Scientist: The target is small ribosomal subunit protein bS16: MIKLRLKRYGKKREASYRIVAMTSLSRREGRPLEELGFYNPRTDETRLDVPAIVRRLQQGAQPTRTVRNILQKANVFEQLKSRSNAEPNSSESEPEPVS

The starting nanobody is: DVQLQASGGGSVQAGGSLRLSCVASQNPYYFIATGWYRQVPGSQRERVALIDEIGPDYAGSVEGRFTISRDNAKNSIYLQMNNLKPEDSAVYYCRADDLGSYWGQGTQVTVSS

Predicted structure:
């Protein structure tokens, strides 16, 4: 079973996170199969490899609750579910109205 | 949208204890991470403690003395501070990370020798 989960880095001043695919069997901190993105809360920088995330989800990878929340906030599930262009722009990644 | 309100600061003598509380406007379960930071005037804000899906993490200077916890039913995040030292004096801020940073207003902690 493949999980999509966070790995924490950068404990000195502020944590940063990578989103990774890895096996569900973890020897505390197993090596990731694939890095799928990162989130740096200090700079509010988020980068997601959406095509790779979508591929992993379609193959049955299971996100942790935190990763699932990240993907919902970033509208990844809407992109996976809907190929229509209902919300094609980045404005879906923020809650503000488009019009 | 996410509002955080920190409280519980005050003055204590070295060796004393304080408990900081932070009430969020929503269930902290949905946040990527929650934590406590502190800042003295003229310095950068530093992380004191955080908690995420991996578990709690502490700055080395407070490890063993401070404990972060949360009570999702009460929308609250806590920092129990024991064996306080003068160098712990700072304004303490709670923070939530949810693909953006949300900060509470600070609460002053003052530890006198």
């Amino acid at each position: 079973m493949i999980k999509l989960r966070l790995k924490r880095y950068g404990k000195k001043r502020e944590a940063s996170y990578r989103i990774v695919a890895m096996t569900s069997l973890s020897r505390r901190e197993g090596r990731p199969l694939e890095e799928l993105g990162f989130y740096n809360p200090r700079t509010d920088e988020t980068r997601l490899d959406v095509p790779a995330i979508v591929r992993r989800l379609q193959q049955g990878a299971q996100p942790t609750r935190t990763v699932r929340n990240i993907l919902q906030k970033a509208n990844v599930f809407e992109q996976l579910k809907s190929r229509s262009n209902a919300e094609p722009n980045s404005s879906e990644s923020e809650p503000e109205p488009v019009s | 949208d996410v509002q955080l309100q920190a409280s519980g600061g005050g003055s204590v003598q070295a060796g004393g204890s304080l408990r900081l509380s932070c009430v969020a406007s929503q269930n902290p379960y949905y946040f990527i991470a929650t934590g406590w930071y502190r800042q003295v005037p003229g310095s950068q804000r530093e992380r004191v403690a955080l908690i995420d899906e991996i578990g709690p993490d502490y700055a080395g200077s407070v490890e063993g003395r401070f404990t972060i916890s949360r009570d999702n039913a009460k929308n609250s995040i806590y920092l129990q501070m024991n064996n306080l030292k003068p160098e712990d004096s700072a304004v303490y801020y709670c923070r939530a990370d949810d693909l953006g940073s949300y900060w509470g207003q600070g609460t002053q902690v003052t530890v006198s020798s």

Colleague: Every structure and outcome here is a computed prediction, and nothing has been measured.

Scientist: Numbering each chain sequentially, what does the binder mutation Y30D do? The CDR1 tyrosine only grazes the target's N69.

Colleague: That design is superior by the score and becomes the template. D30 forms a salt bridge with the target's R65 and a backbone hydrogen bond to N69, although binder Y29 loses its hydrogen bond to R65. A carboxylate probably suits this positively charged helix better than a ring that is hardly used.

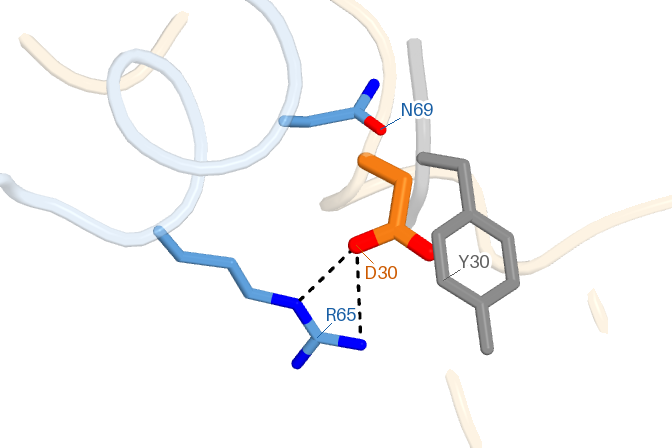
Y30D beside the target's R65 and N69, with the old side chain gray, the new one orange and target residues blue. Dashes in these pictures mark polar contacts in a single prediction; the text counts only contacts that most of the models share.

Scientist: What about A33F with P56D? A33 has slight contact with the target's Y17, and P56, in CDR2, with its R8.

Colleague: The pair is superior, so both mutations join the template. F33 lies against the target's Y17 and P41, while D56 remains marginal to R8. The added ring packing is the likelier cause, though neither mutation appears alone.

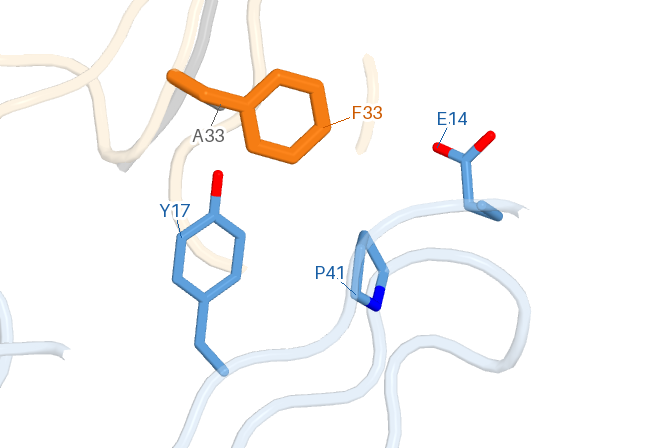
A33F with the target's E14, Y17 and P41.

Scientist: Take I54V, D97F and L99T together. I54 rests on the target's L6, K7 and R8. In CDR3, D97 hydrogen-bonds to target Y39 near the like-charged D44, and L99 contacts Y39 and K73.

Colleague: By the score this is far inferior, with no reliable binding pose predicted. Two hydrophobic side chains shrink and a hydrogen-bonding group disappears, so any of the three could be responsible.

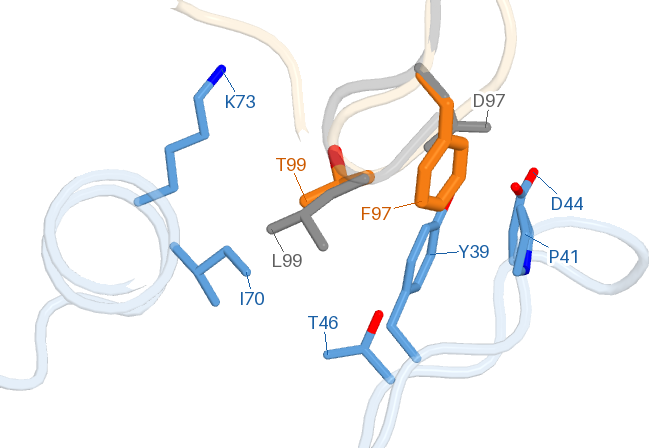
L99T and D97F laid onto the template's pose, near the target's Y39, D44, I70 and K73.

Scientist: And F33V with D57V? F33 covers the target's Y17 and P41, while D57 just brushes R8 and K11.

Colleague: It comes out inferior, and the template stays. V33 keeps Y17 but misses P41, and V57 hardly meets R8. This fits the idea that position 33 needs a large ring's reach, although removing an acid near basic target residues may also matter.

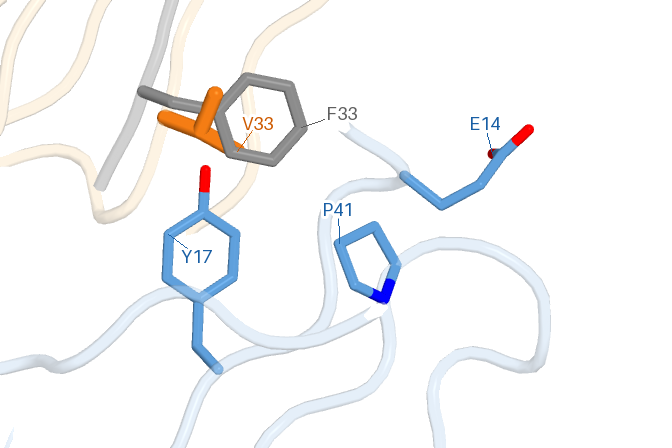
F33V alongside the target's E14, Y17 and P41.

Scientist: How does I32F fare? The isoleucine sits among the target's Y17, Y39, T66 and I70.

Colleague: The design is far inferior, and the complex can't be modelled with confidence. The bulkier ring may not be accommodated with the rest of this binder as it stands.

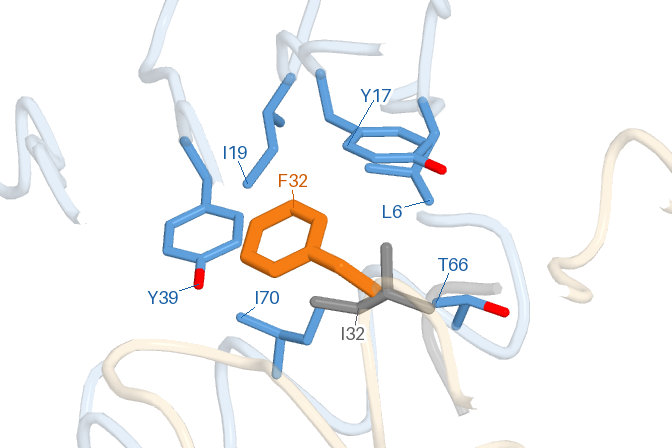
I32F amid the target's L6, Y17, I19, Y39, T66 and I70.

Scientist: What about Y29A? That tyrosine leans on the target's R65.

Colleague: It is about level by the score, so it isn't kept. A29 still touches R65, and its backbone hydrogen-bonds to the target's T66. The ring seems dispensable.

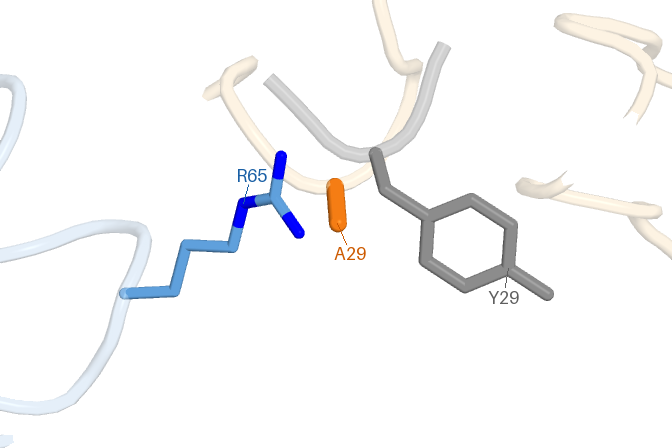
Y29A next to the target's R65.

Scientist: Suppose Y29A and I32F come together with T34I. Y29 and I32 start with those same contacts, and T34 has no consistent contact with the target.

Colleague: This combination is superior, and all three enter the template. A29 again bonds to the target's T66 through its backbone. F32 retains Y17, Y39 and I70, gives up T66 and reaches L6 and I19, a largely hydrophobic pocket well suited to phenylalanine. I34 stays out of the interface. Since I32F alone is so costly, A29, I34 or both may let CDR1 settle in a way that admits the ring. Their separate shares are unknown.

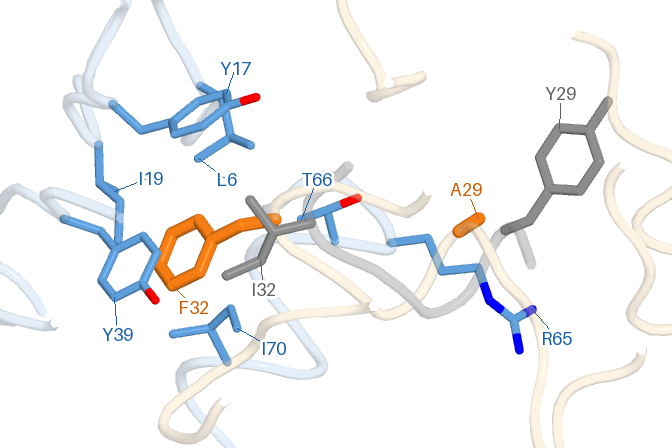
I32F and Y29A with the target's L6, Y17, I19, Y39, R65 and I70.

Scientist: Next are N27D, E53L and R95Y. N27 touches the target's R65. E53 hydrogen-bonds to its T64 and L6 backbone, and R95 pairs with its D44 and bonds to the P41 backbone.

Colleague: The result is far inferior, with no dependable pose. Leucine can't make E53's hydrogen bonds and tyrosine can't make R95's salt bridge. Both losses are plausible causes, but they can't be separated from each other or from N27D.

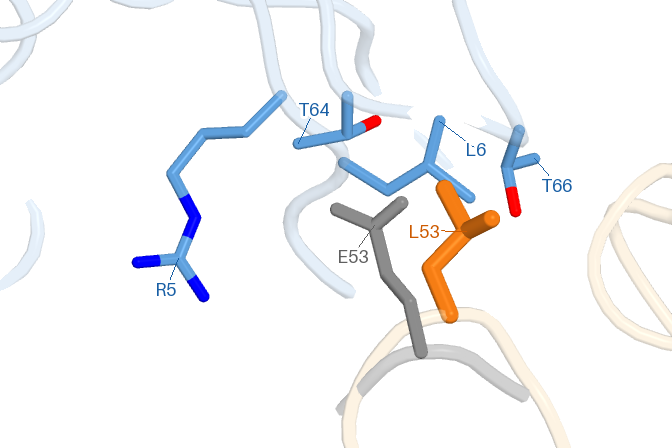
E53L laid onto the template's pose, by the target's R5, L6, T64 and T66.

Scientist: How about F31Y, L99W and Y102F? F31 skims the target's T66 and Y102 skims K73, while L99 now nestles against T46, K73 and A74.

Colleague: The score rates that far inferior. W99 contacts the target's Y39, T46 and I70, leaving K73 and A74. Y31 stays peripheral and F102 has no regular contact. New salt bridges appear elsewhere, but binder F32 loses target I19 and R95 loses its bond to P41. The large indole may nudge the binder out of its fit, though the other mutations could contribute.

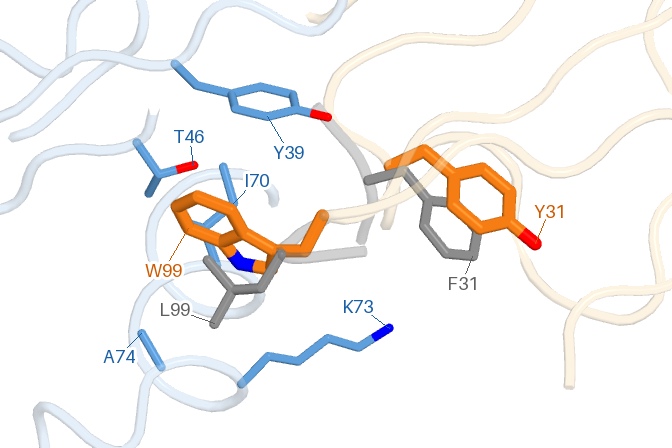
L99W and F31Y, with the target's Y39, T46, I70, K73 and A74.

Scientist: What happens with R95K and L99F? R95 holds the target's D44 and P41, and L99 its T46, K73 and A74.

Colleague: This design is far inferior too. F99 keeps leucine's partners and adds I70, but K95 makes no lasting contact. Binder F32 loses target I19, and G55 loses its bond to target R8. Lysine preserves the charge but lacks arginine's reach and multiple hydrogen-bond donors, which may explain the drop, as may the bulk at 99.

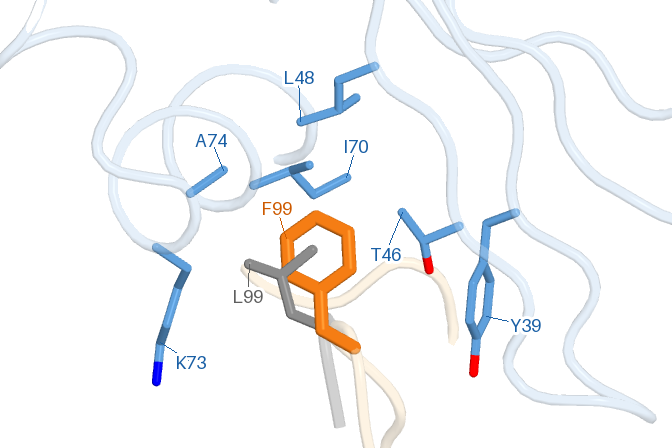
L99F near the target's T46, I70, K73 and A74.

Scientist: And F32L with L99D? F32 fills the target pocket around L6, I19 and Y39, and L99 lies on T46, K73 and A74.

Colleague: By the score it is far inferior, and the binder's placement is uncertain. Leucine may underfill the pocket, while aspartate puts a charge where nonpolar packing was, a cost that nearby K73 may not repay.

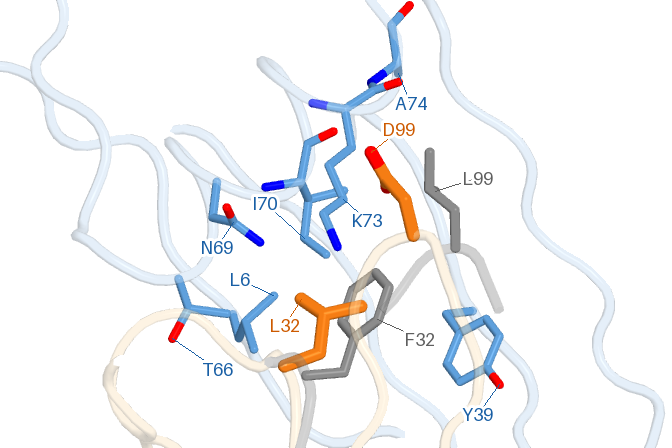
F32L and L99D laid onto the template's pose, near the target's L6, Y39, I70 and K73.

Scientist: What does G55R do? The glycine's backbone hydrogen-bonds to the target's R8.

Colleague: That single mutation makes the design far inferior, leaving no trustworthy pose. Arginine brings bulk and positive charge toward the target's R8 and K12, and the CDR2 turn may also depend on glycine's flexibility.

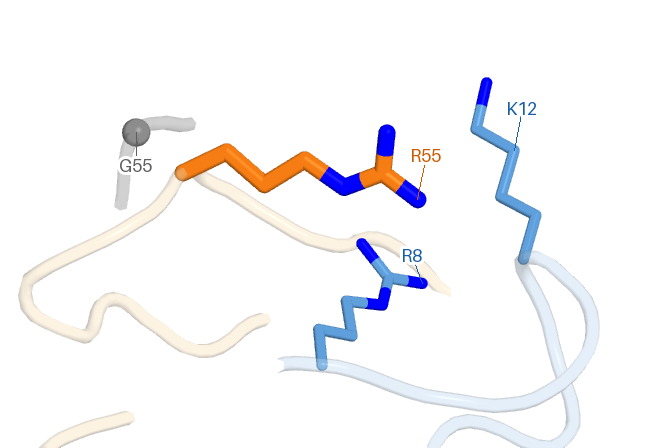
G55R beside the target's R8 and K12.

Scientist: Consider F31S with E53T. F31 is at the edge of the target's T66, and E53 both packs and hydrogen-bonds with L6 and T64.

Colleague: The pair is far inferior, and no pose is convincing. Threonine is polar but probably too short to replace glutamate's bonds. F31 could also be supporting its own loop, so the cause remains open.

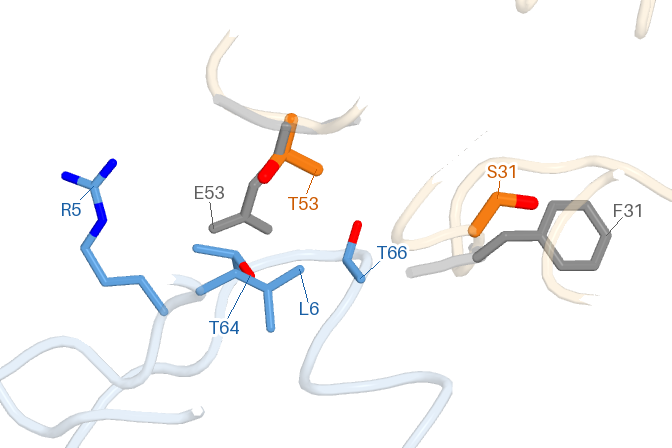
E53T and F31S laid onto the template's pose, with the target's R5, L6, T64 and T66.

Scientist: What of D52I, D56E and L99A? D52 forms a salt bridge with the target's R8 and a hydrogen bond with Y17. D56 scarcely meets R8, and L99 covers T46, K73 and A74.

Colleague: Far inferior by the score, this one has no reliably predicted complex. Isoleucine can make neither of D52's polar bonds, and alanine removes most of L99's packing surface. Those look more serious than lengthening the acid at 56, but that is an inference.

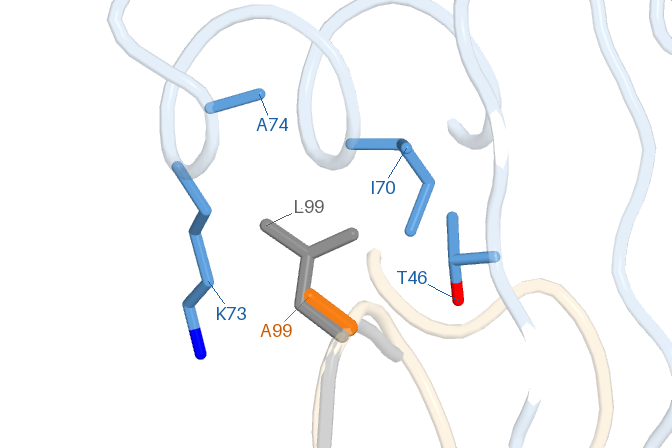
L99A laid onto the template's pose, facing the target's T46, I70, K73 and A74.

Scientist: How about D97E alone? D97 packs against and hydrogen-bonds to the target's Y39, close to the negative D44.

Colleague: It is far inferior, conservative though the mutation looks. E97 has the same interactions with Y39 and the same proximity to D44, so the contacts don't explain the result.

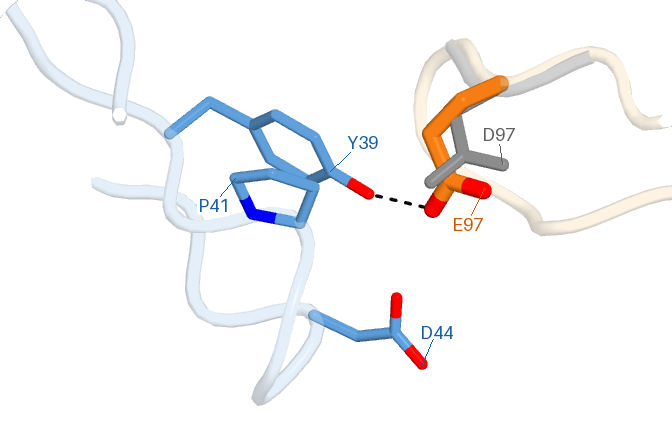
D97E with the target's Y39, P41 and D44.

Scientist: And L99Y by itself, replacing the leucine against the target's T46, K73 and A74?

Colleague: The score puts it far inferior to the template, with no credible pose. Here position 99 is isolated. The site may lack room for a long ring with a hydroxyl, which fits the poor showing of the designs containing tryptophan or phenylalanine there.

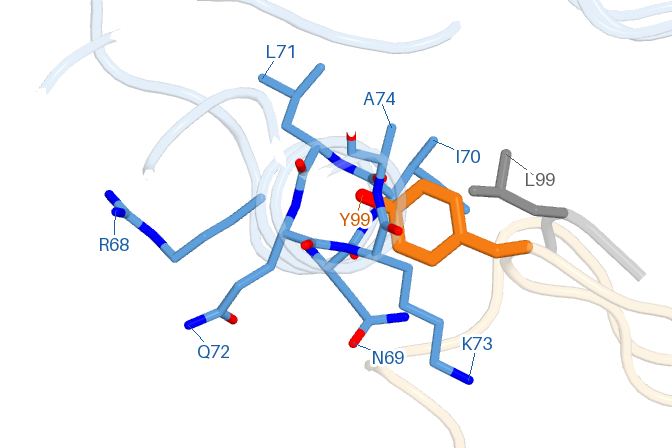
L99Y laid onto the template's pose, by the target's N69, I70, K73 and A74.

Scientist: Now A29G, D52S and D98F. A29 contacts the target's R65 and T66, D52 bonds to R8 and Y17, and D98 has a salt bridge with K73.

Colleague: Together they are far inferior, and the predicted docking is unreliable. Two acids that pair with basic target residues vanish at once, and glycine may loosen CDR1. No single mutation can be blamed.

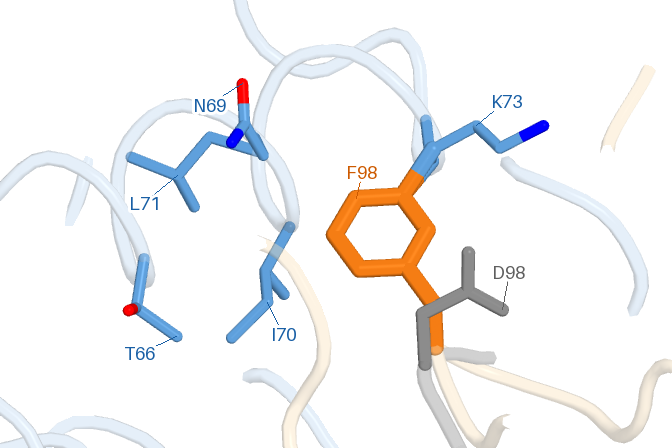
D98F near the target's N69, I70 and K73.

Scientist: What about N27F with I54V? N27 rests on the target's R65, and I54 runs along its L6, K7 and R8.

Colleague: That design proves far inferior, again without a well-defined pose. Valine offers less surface to the target strand, and both designs containing it fare badly. It never appears alone, however, and the ring at 27 might be disruptive.

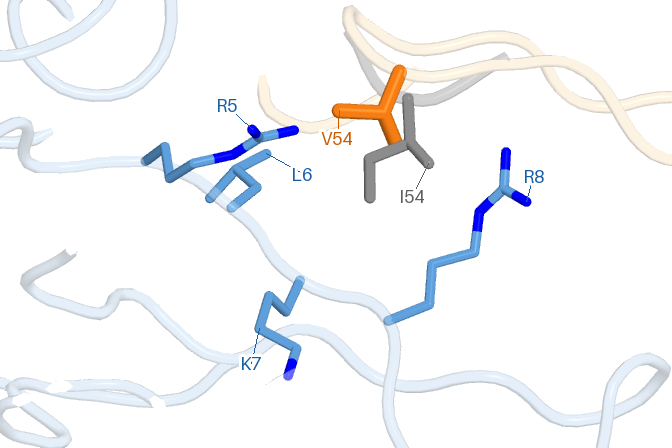
I54V laid onto the template's pose, along the target's R5, L6, K7 and R8.

Scientist: And D30R? D30 pairs with the target's R65 and contacts N69, including through a backbone hydrogen bond.

Colleague: It is far inferior by the score, and no pose emerges with confidence. Reversing the charge probably turns attraction to R65 into repulsion, which agrees with the gain from Y30D.

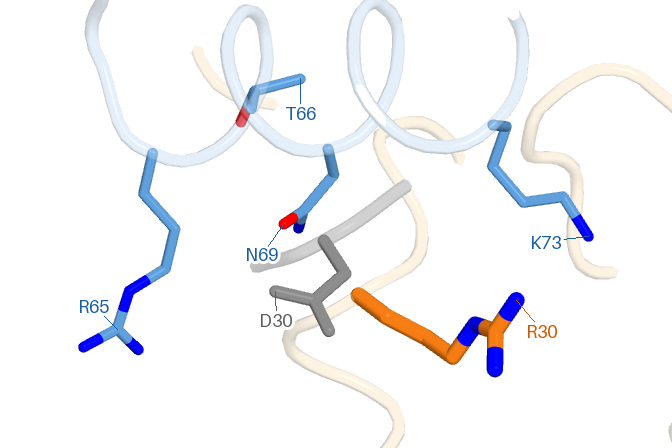
D30R by the target's R65, T66, N69 and K73.

Scientist: Which design is best overall?

Colleague: The template carrying Y29A, Y30D, I32F, A33F, T34I and P56D. It is far superior to the start by the score, and its interface is predicted with confidence. Its sequence is: DVQLQASGGGSVQAGGSLRLSCVASQNPADFFFIGWYRQVPGSQRERVALIDEIGDDYAGSVEGRFTISRDNAKNSIYLQMNNLKPEDSAVYYCRADDLGSYWGQGTQVTVSS

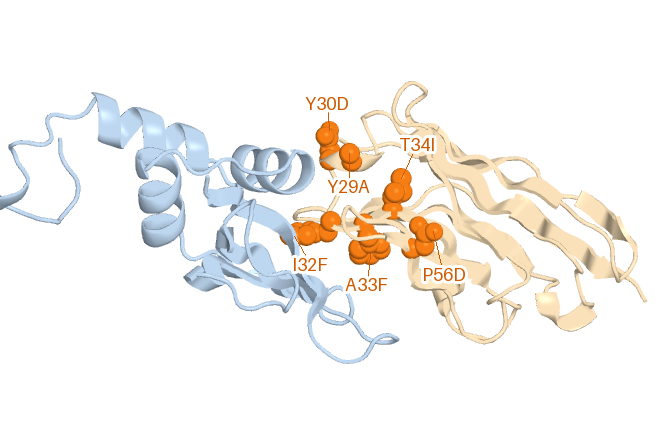
The final complex, with the target pale blue, the binder pale orange and side chains that differ from the start as orange spheres.

Scientist: So what does this target want from a binder?

Colleague: The predictions favor hydrophobic packing surrounded by acids that meet the target's basic residues. In CDR1, that means D30 facing target R65, F33 over Y17 and P41, and F32 in the pocket of L6, Y17, I19, Y39 and I70. F32 is favored only in the company of A29 and I34.

In CDR2, they favor D52 for the target's R8 and Y17, E53 for L6 and T64, I54 along the strand, and glycine at 55. In CDR3, they favor R95 for the target's D44 and P41, the short acid D97 at Y39, D98 for K73, and a medium-sized hydrophobic leucine at 99. The case for 52, 53, 54, 95 and 98 is less direct, since those change only alongside other positions.

The things to avoid are arginine at 30 or 55, tyrosine and probably other large rings at 99, and removing the acids that pair with the target. Even a mild swap deserves caution, since D97E keeps its contacts and is still strongly disfavored in the predictions.